# Designing a Minibinder for a Glyoxalase

The target is a glyoxalase from an Actinomycetes bacterium.

Target sequence: MRLHHVNIAVHPDLLEAEMGFLAGCLGLSRLDPGPELAERARWYEFPDGSQVHLSRTTDPISTRPGHIALDVGDALDEIDQRLVAAGLSPQRQQGREPAVSLVSDPAGHLWELRAPD

Starting binder: QSRLTRLVREFVEENEEELREEIKKVELSGLQELAERFAERFRERYGGDLSEREMQIAKPLIGVIFLIAYQEYEDEERARRQ

Computed backbone of the complex, before any changes:
């Protein structure tokens, strides 16, 4: 058993910013969903083949959100720098081992970015 | 595609040559400030019609556009050196 994908609901006004977060900050590759889905589907792939799918919603962000945690290998400092460059606010957690940063993406969802155990 | 996203993309397109030249002059650490200056010019261009909420939405979009353009420039430079 392994994770196939997660779905992230995004307000339409924030969709392009969220796509840029996935591609530019996290470095994910965009997948071609094929011609039937190309107009609507926004799919991204991690190096291990698991995926993020963006869907659209006008619903408000839940007050009890889960979060996604990524093992980013040795790239935590580099990703934090990309996040800051994009105007996002990664919060390096003081005293944590392994190193951890928390960040809200443009859509308002929480991510945990961590060094390996 | 939202109307705000279209306005941001149109403004970026109108200033594409300047954006490319300015990106060549900064390192990653300077990119946020460059994007913030561009966001203020966007506000000035559309100013009477943009709310504070709309600027809060436009700023992260401008930020990721600049980051991706910077990464594309870095990739082009790396390819030339090979």
């Amino acid at each position: 058993m392994r994770l196939h994908h997660v779905n992230i609901a995004v307000h339409p006004d924030l969709l392009e910013a969220e796509m840029g977060f996935l591609a530019g900050c996290l470095g994910l590759s965009r997948l071609d969903p094929g011609p039937e889905l190309a107009e609507r589907a926004r799919w991204y792939e991690f190096p291990d083949g698991s995926q993020v799918h963006l869907s659209r919603t006008t619903d408000p962000i839940s007050t009890r959100p889960g979060h996604i945690a990524l093992d980013v290998g040795d790239a935590l400092d580099e990703i934090d720098q990309r996040l800051v460059a994009a105007g996002l606010s990664p919060q390096r957690q003081q005293g944590r081992e392994p190193a951890v940063s928390l960040v809200s993406d443009p859509a308002g969802h929480l991510w945990e970015l961590r060094a390996p155990d | 595609q939202s109307r705000l996203t279209r306005l941001v993309r149109e403004f970026v397109e109108e200033n594409e040559e300047e954006l490319r030249e300015e990106i060549k002059k900064v390192e990653l650490s300077g990119l946020q400030e460059l994007a913030e200056r561009f966001a203020e010019r966007f506000r000035e261009r559309y100013g009477g019609d943009l709310s504070e909420r709309e600027m809060q939405i436009a700023k992260p979009l401008i930020g990721v556009i600049f980051l991706i353009a910077y990464q594309e420039y870095e990739d082009e430079e790396r390819a030339r050196r090979q």

Every structure and outcome here comes from computation, not from an assay.

## Design 1

Problem: What is the binding verdict on I68->N in the binder?

Solution: Unfavorable, with much weaker binding predicted than for the parent sequence, the best binder so far. I68, in helix 3, only grazes target G20 and G24, yet asparagine leaves no reliable binding pose. Such light contacts do not explain the loss.

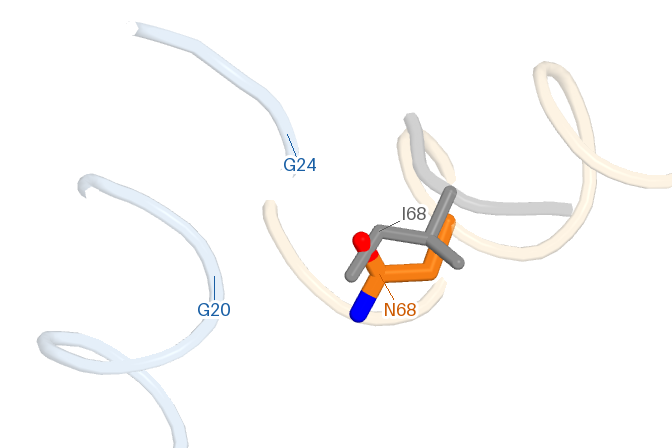
I68->N near target G20 and G24, with the old side chain gray, the new one orange and target residues blue. Here and below, any dashes link polar atoms that lie close in one sampled model; some don't hold up in repeat predictions, and the text doesn't count them.

## Design 2

Problem: Would L28->Q count as an affinity-maturing substitution?

Solution: No, predicted affinity erodes sharply. L28, in helix 2, rests against target Q81 and A85, while the glutamine variant has no dependable placement. A polar amide probably suits this nonpolar contact poorly.

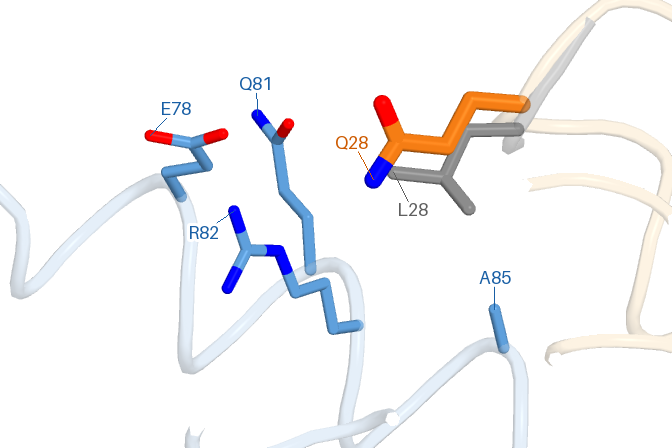
L28->Q, overlaid on the parent's pose, with target E78, Q81, R82 and A85.

## Design 3

Problem: Is Q71->W worth making?

Solution: Probably not; binding is predicted to fall steeply. Q71, in helix 3, lies against target G24 and hydrogen-bonds to its backbone. With tryptophan the pose becomes uncertain, perhaps because the bulky ring cannot reproduce that bond's geometry.

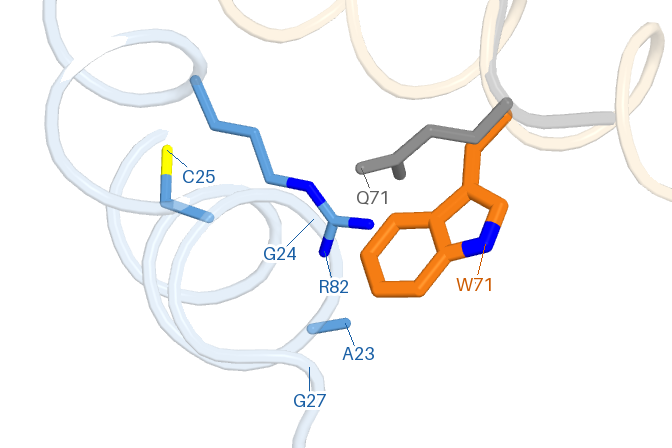
Q71->W with target A23, G24, C25, G27 and R82.

## Design 4

Problem: What is the verdict on L31->F?

Solution: Unfavorable: modelled binding is far weaker. L31, in helix 2, meets target A85, and phenylalanine yields no trustworthy pose. The ring is also hydrophobic, so size or shape is the likelier problem.

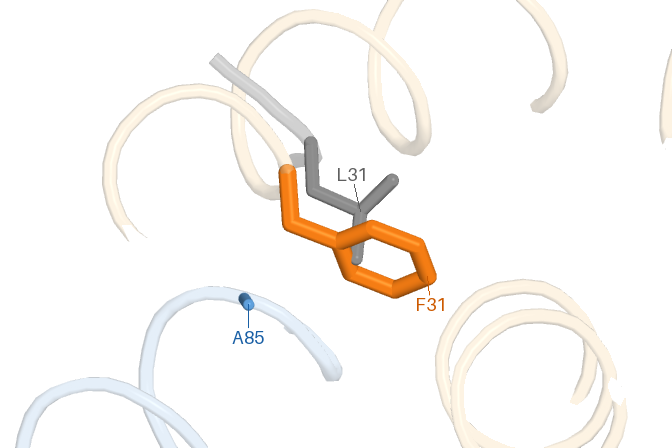
L31->F beside target A85.

## Design 5

Problem: Does Q32->G mature affinity?

Solution: No, computed affinity drops heavily. Q32, in helix 2, covers target V84 and A85, which glycine hardly reaches. Binder S2 and I57 also lose target D13, and L28 loses A85, although binder R53 gains a salt bridge to D13. Glycine may both remove packing and loosen the helix.

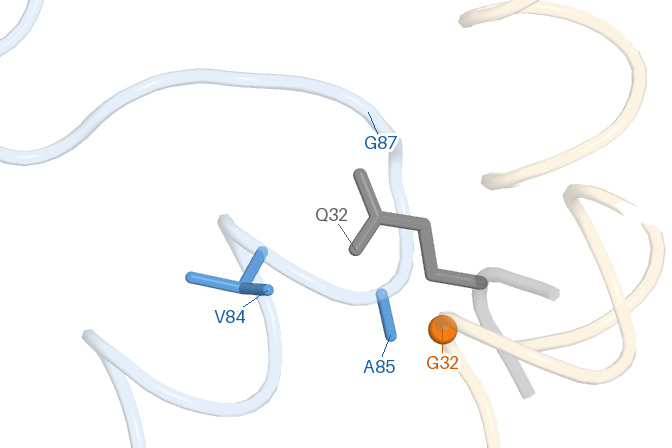
Q32->G with target V84, A85 and G87.

## Design 6

Problem: Is L67->F worth adopting?

Solution: Probably not; a large loss of binding is expected. L67, in helix 3, nestles against target G24, C25 and R82. Phenylalanine leaves the placement unresolved, suggesting that a rigid ring fits this spot poorly.

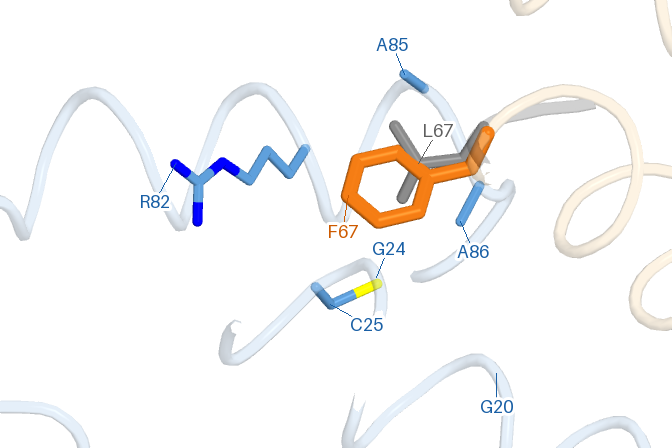
L67->F, overlaid on the parent's pose, with target G20, G24, C25, R82, A85 and A86.

## Design 7

Problem: How does binding fare with G63->E?

Solution: Unfavorably, with much weaker binding predicted. G63, in helix 3, just brushes target A85 and A86, and no convincing pose emerges with glutamate. A charged side chain may crowd these nonpolar residues where glycine allows a close approach.

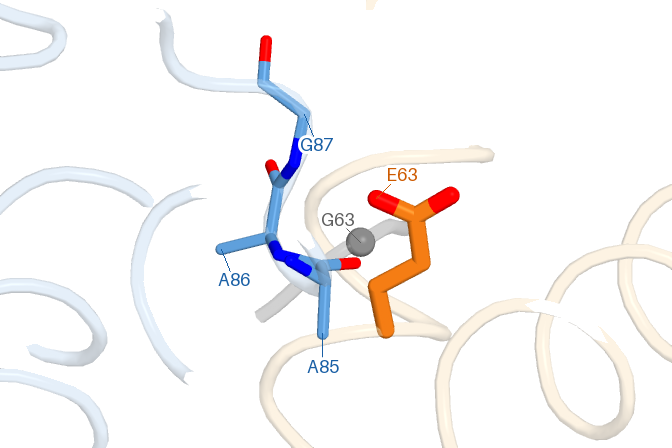
G63->E with target A85, A86 and G87.

## Design 8

Problem: Would I68->S be considered affinity-maturing?

Solution: No, predicted affinity stays flat, and the parent sequence is kept. Serine gives up isoleucine's faint touch on target G20 and G24 and forms no lasting contact. That touch appears dispensable, and polarity alone cannot explain the asparagine result.

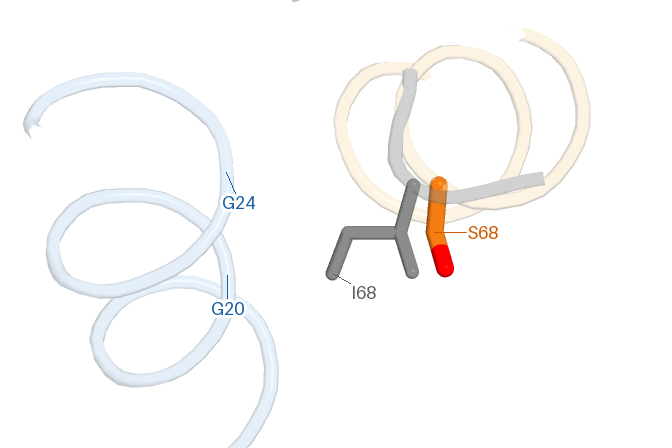
I68->S near target G20 and G24.

## Design 9

Problem: Is L31->R a worthwhile substitution?

Solution: Probably not; modelled binding falls a long way. Leucine's contact with target A85 gives way to an uncertain pose. Arginine is charged and, like phenylalanine, larger than leucine, so it may not fit against this small methyl group.

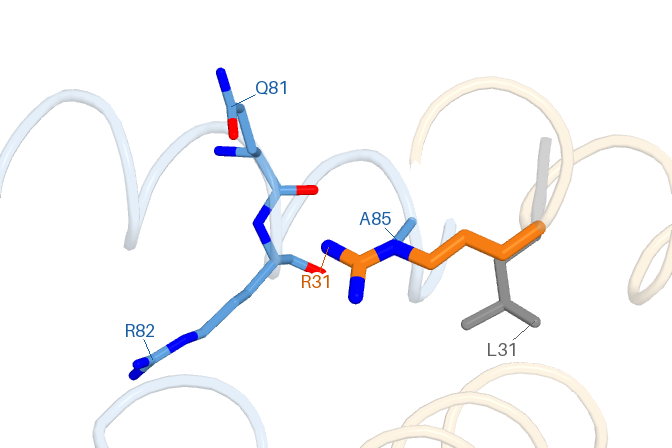
L31->R, overlaid on the parent's pose, with target Q81, R82 and A85.

## Design 10

Problem: What is the binding verdict on S2->T?

Solution: Favorable: stronger binding is predicted. S2, in the binder's N-terminal loop, touches target D13. Threonine keeps that contact, hydrogen-bonds to D13 and also reaches target P12. Its extra methyl group plausibly adds packing and helps orient the hydroxyl. This design becomes the parent sequence.

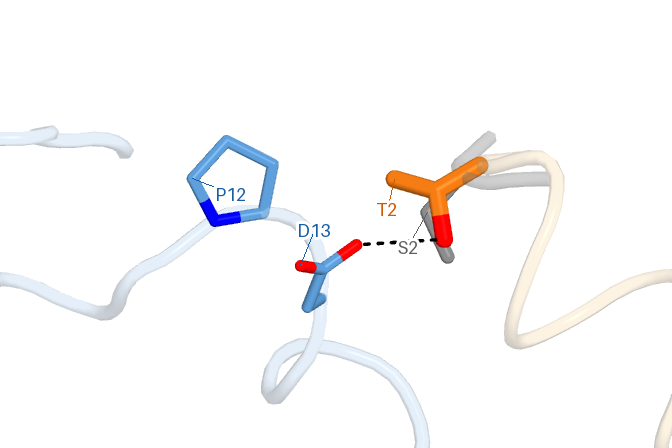
S2->T with target P12 and D13.

## Design 11

Problem: With T2 in place, does I68->N mature affinity?

Solution: No, computed affinity again erodes severely. Isoleucine skims target G20 and G24, and the asparagine variant has no reliable pose. Threonine at position 2 does not offset the loss.

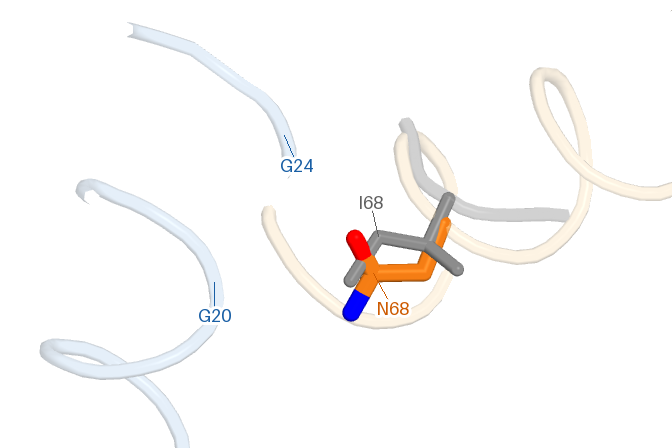
I68->N beside target G20 and G24.

## Design 12

Problem: Is Q32->R worth making?

Solution: Probably, yes. A gain in binding is predicted. Arginine retains glutamine's packing on target V84 and A85, extends to G87 and hydrogen-bonds to the backbone of L88. Its length may let it lie along the end of the target helix and reach the following loop. The parent sequence now carries T2 and R32.

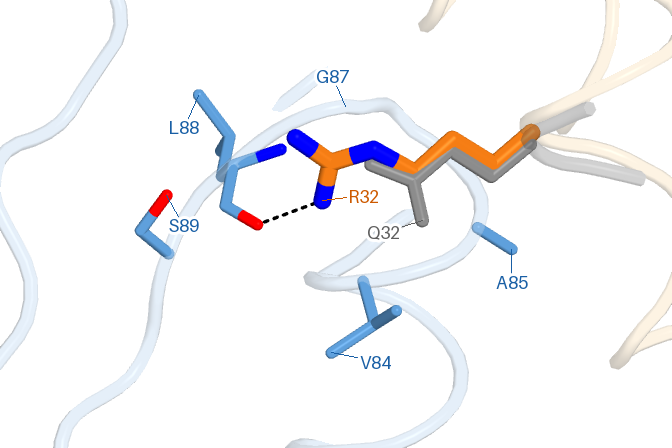
Q32->R with target V84, A85, G87, L88 and S89.

## Design 13

Problem: What is the verdict on I68->N alongside T2 and R32?

Solution: Unfavorable, with far weaker binding expected. Isoleucine's marginal contact with target G20 and G24 disappears, and asparagine makes no stable replacement. Serine loses the same contact without penalty, so the cause may be asparagine's poor fit within a helix.

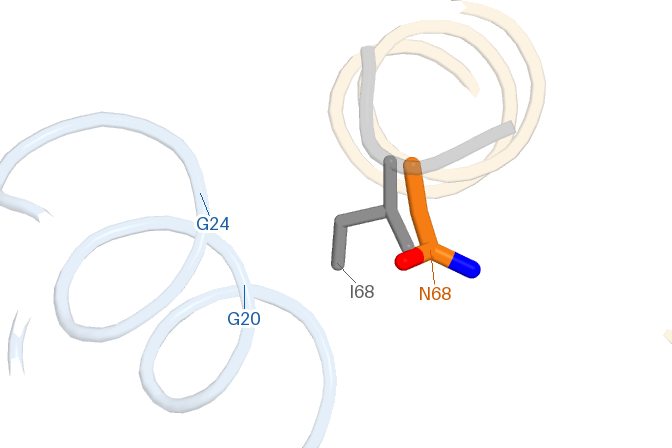
I68->N with target G20 and G24.

## Design 14

Problem: Would L28->A count as affinity-maturing?

Solution: No, predicted affinity declines greatly. Leucine spans target Q81 and A85, whereas alanine leaves the binder without a dependable pose. Together with the glutamine result, this suggests a need for both nonpolar character and enough bulk.

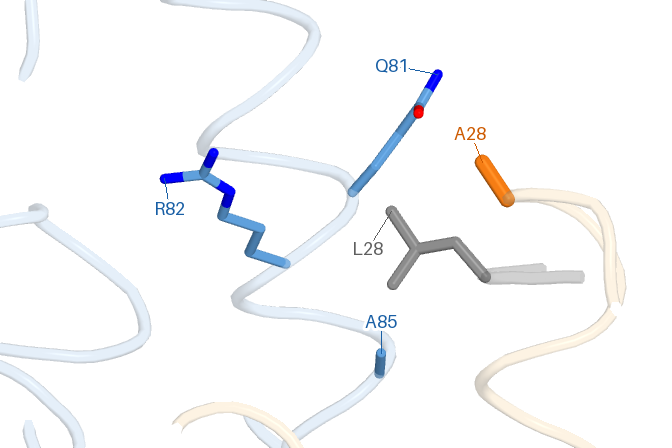
L28->A with target Q81, R82 and A85.

## Design 15

Problem: Is L31->V worth adopting?

Solution: Not for binding; no real change is expected, so leucine stays. Valine touches target A85 just as leucine does. A compact aliphatic side chain seems sufficient here.

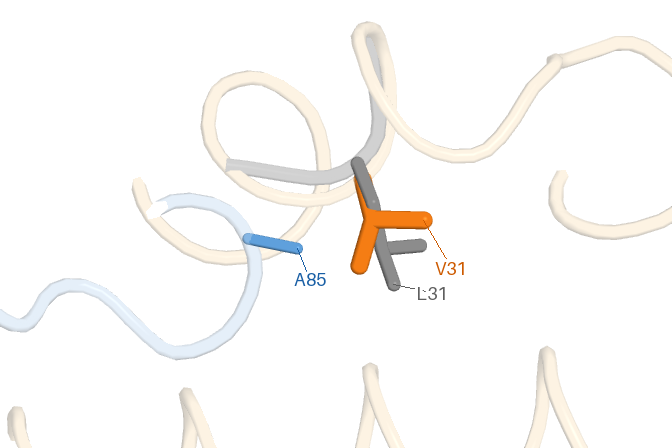
L31->V beside target A85.

## Design 16

Problem: What is the binding verdict on L28->I?

Solution: Indifferent: modelled binding is about the same, and the parent sequence stands. Isoleucine preserves the contacts with target Q81 and A85 and adds R82. Matching leucine's size and hydrophobicity apparently matters more than the added contact.

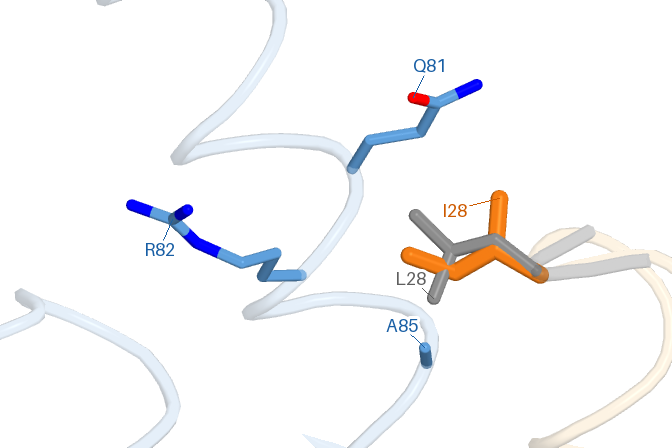
L28->I with target Q81, R82 and A85.

## Design 17

Problem: Does L28->F mature affinity?

Solution: No, predicted affinity erodes, though less than with glutamine or alanine. Phenylalanine still meets target Q81 and A85, but binder L31 loses target A85, L67 loses A86, and R32 loses its bond to the L88 backbone. The larger ring may push its neighbors away from the target.

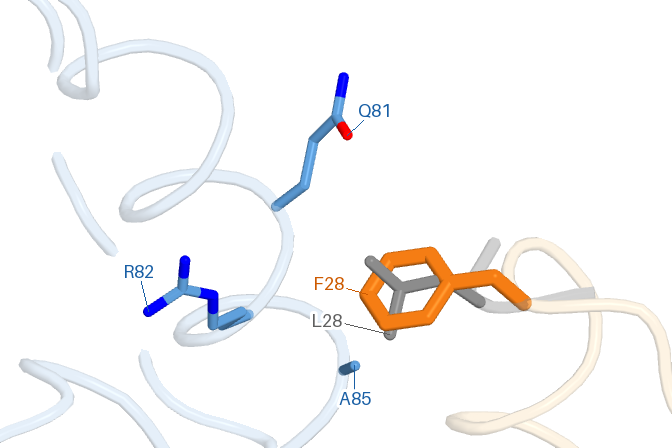
L28->F with target Q81, R82 and A85.

## Design 18

Problem: Is R32->N worth making?

Solution: Not for binding; little change is predicted, and arginine is retained. Asparagine keeps target A85 but gives up V84, G87 and the hydrogen bond to L88. The contacts do not explain this tolerance, which cautions against crediting arginine's earlier gain to that bond alone.

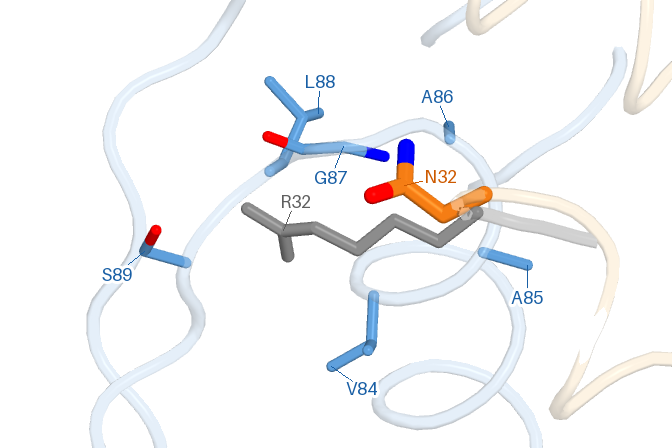
R32->N with target V84, A85, A86, G87, L88 and S89.

## Design 19

Problem: What is the verdict on Q71->F?

Solution: Unfavorable: computed binding is much weaker. Phenylalanine leans on target R82 but abandons both the packing and the backbone hydrogen bond at G24. Its ring has no donor group, and the similar result with tryptophan suggests that aromatic bulk cannot replace glutamine's amide.

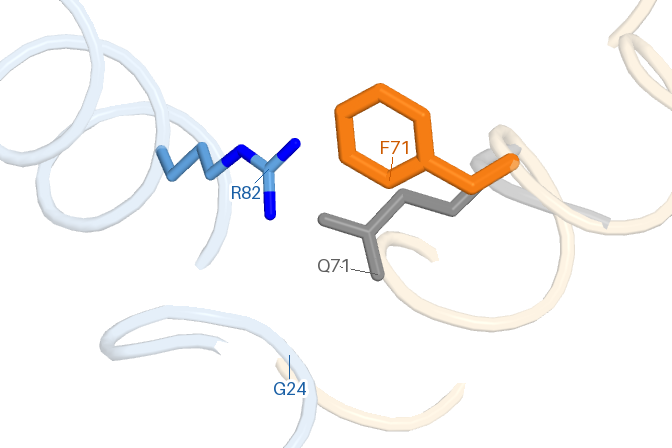
Q71->F with target G24 and R82.

## The final binder

The best sequence overall is design 12, which carries S2->T and Q32->R. It is predicted to bind far better than the starting binder, with a confidently modelled interface.

Final sequence: QTRLTRLVREFVEENEEELREEIKKVELSGLRELAERFAERFRERYGGDLSEREMQIAKPLIGVIFLIAYQEYEDEERARRQ

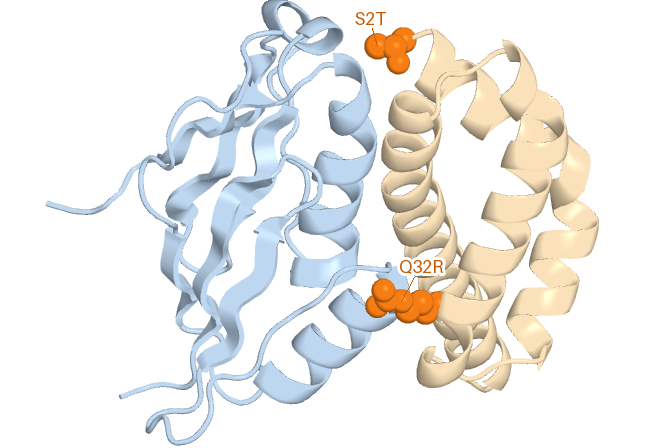
The final complex, with the target pale blue, the binder pale orange and side chains that differ from the start as orange spheres.

## What this target wants

Around target Q81 and A85, the predictions favor medium-sized aliphatic side chains on binder helix 2: leucine or isoleucine at 28, and leucine or valine at 31. They disfavor phenylalanine at either position, glutamine or alanine at 28, and arginine at 31. At 32, arginine is preferred to glutamine, asparagine does about as well as arginine, and glycine fares badly.

On binder helix 3, they favor keeping L67 against target G24, C25, R82 and A86, and Q71 bonded to the G24 backbone, with no aromatic ring at either position. Glycine is preferred to glutamate at 63. Position 68 accepts isoleucine or serine but not asparagine.

Near the binder's N-terminus, the predictions favor threonine at 2, which packs against target P12 and hydrogen-bonds to D13. The final model also has binder Q1, T5 and R9 meeting target E16, with R9 forming a salt bridge, and L4 touching D13. Binder I57, L61 and V64 provide nonpolar packing along the target helix from D13 to G20, while P60 rests on target P106. No substitution tests these supporting positions, so their preferences remain open.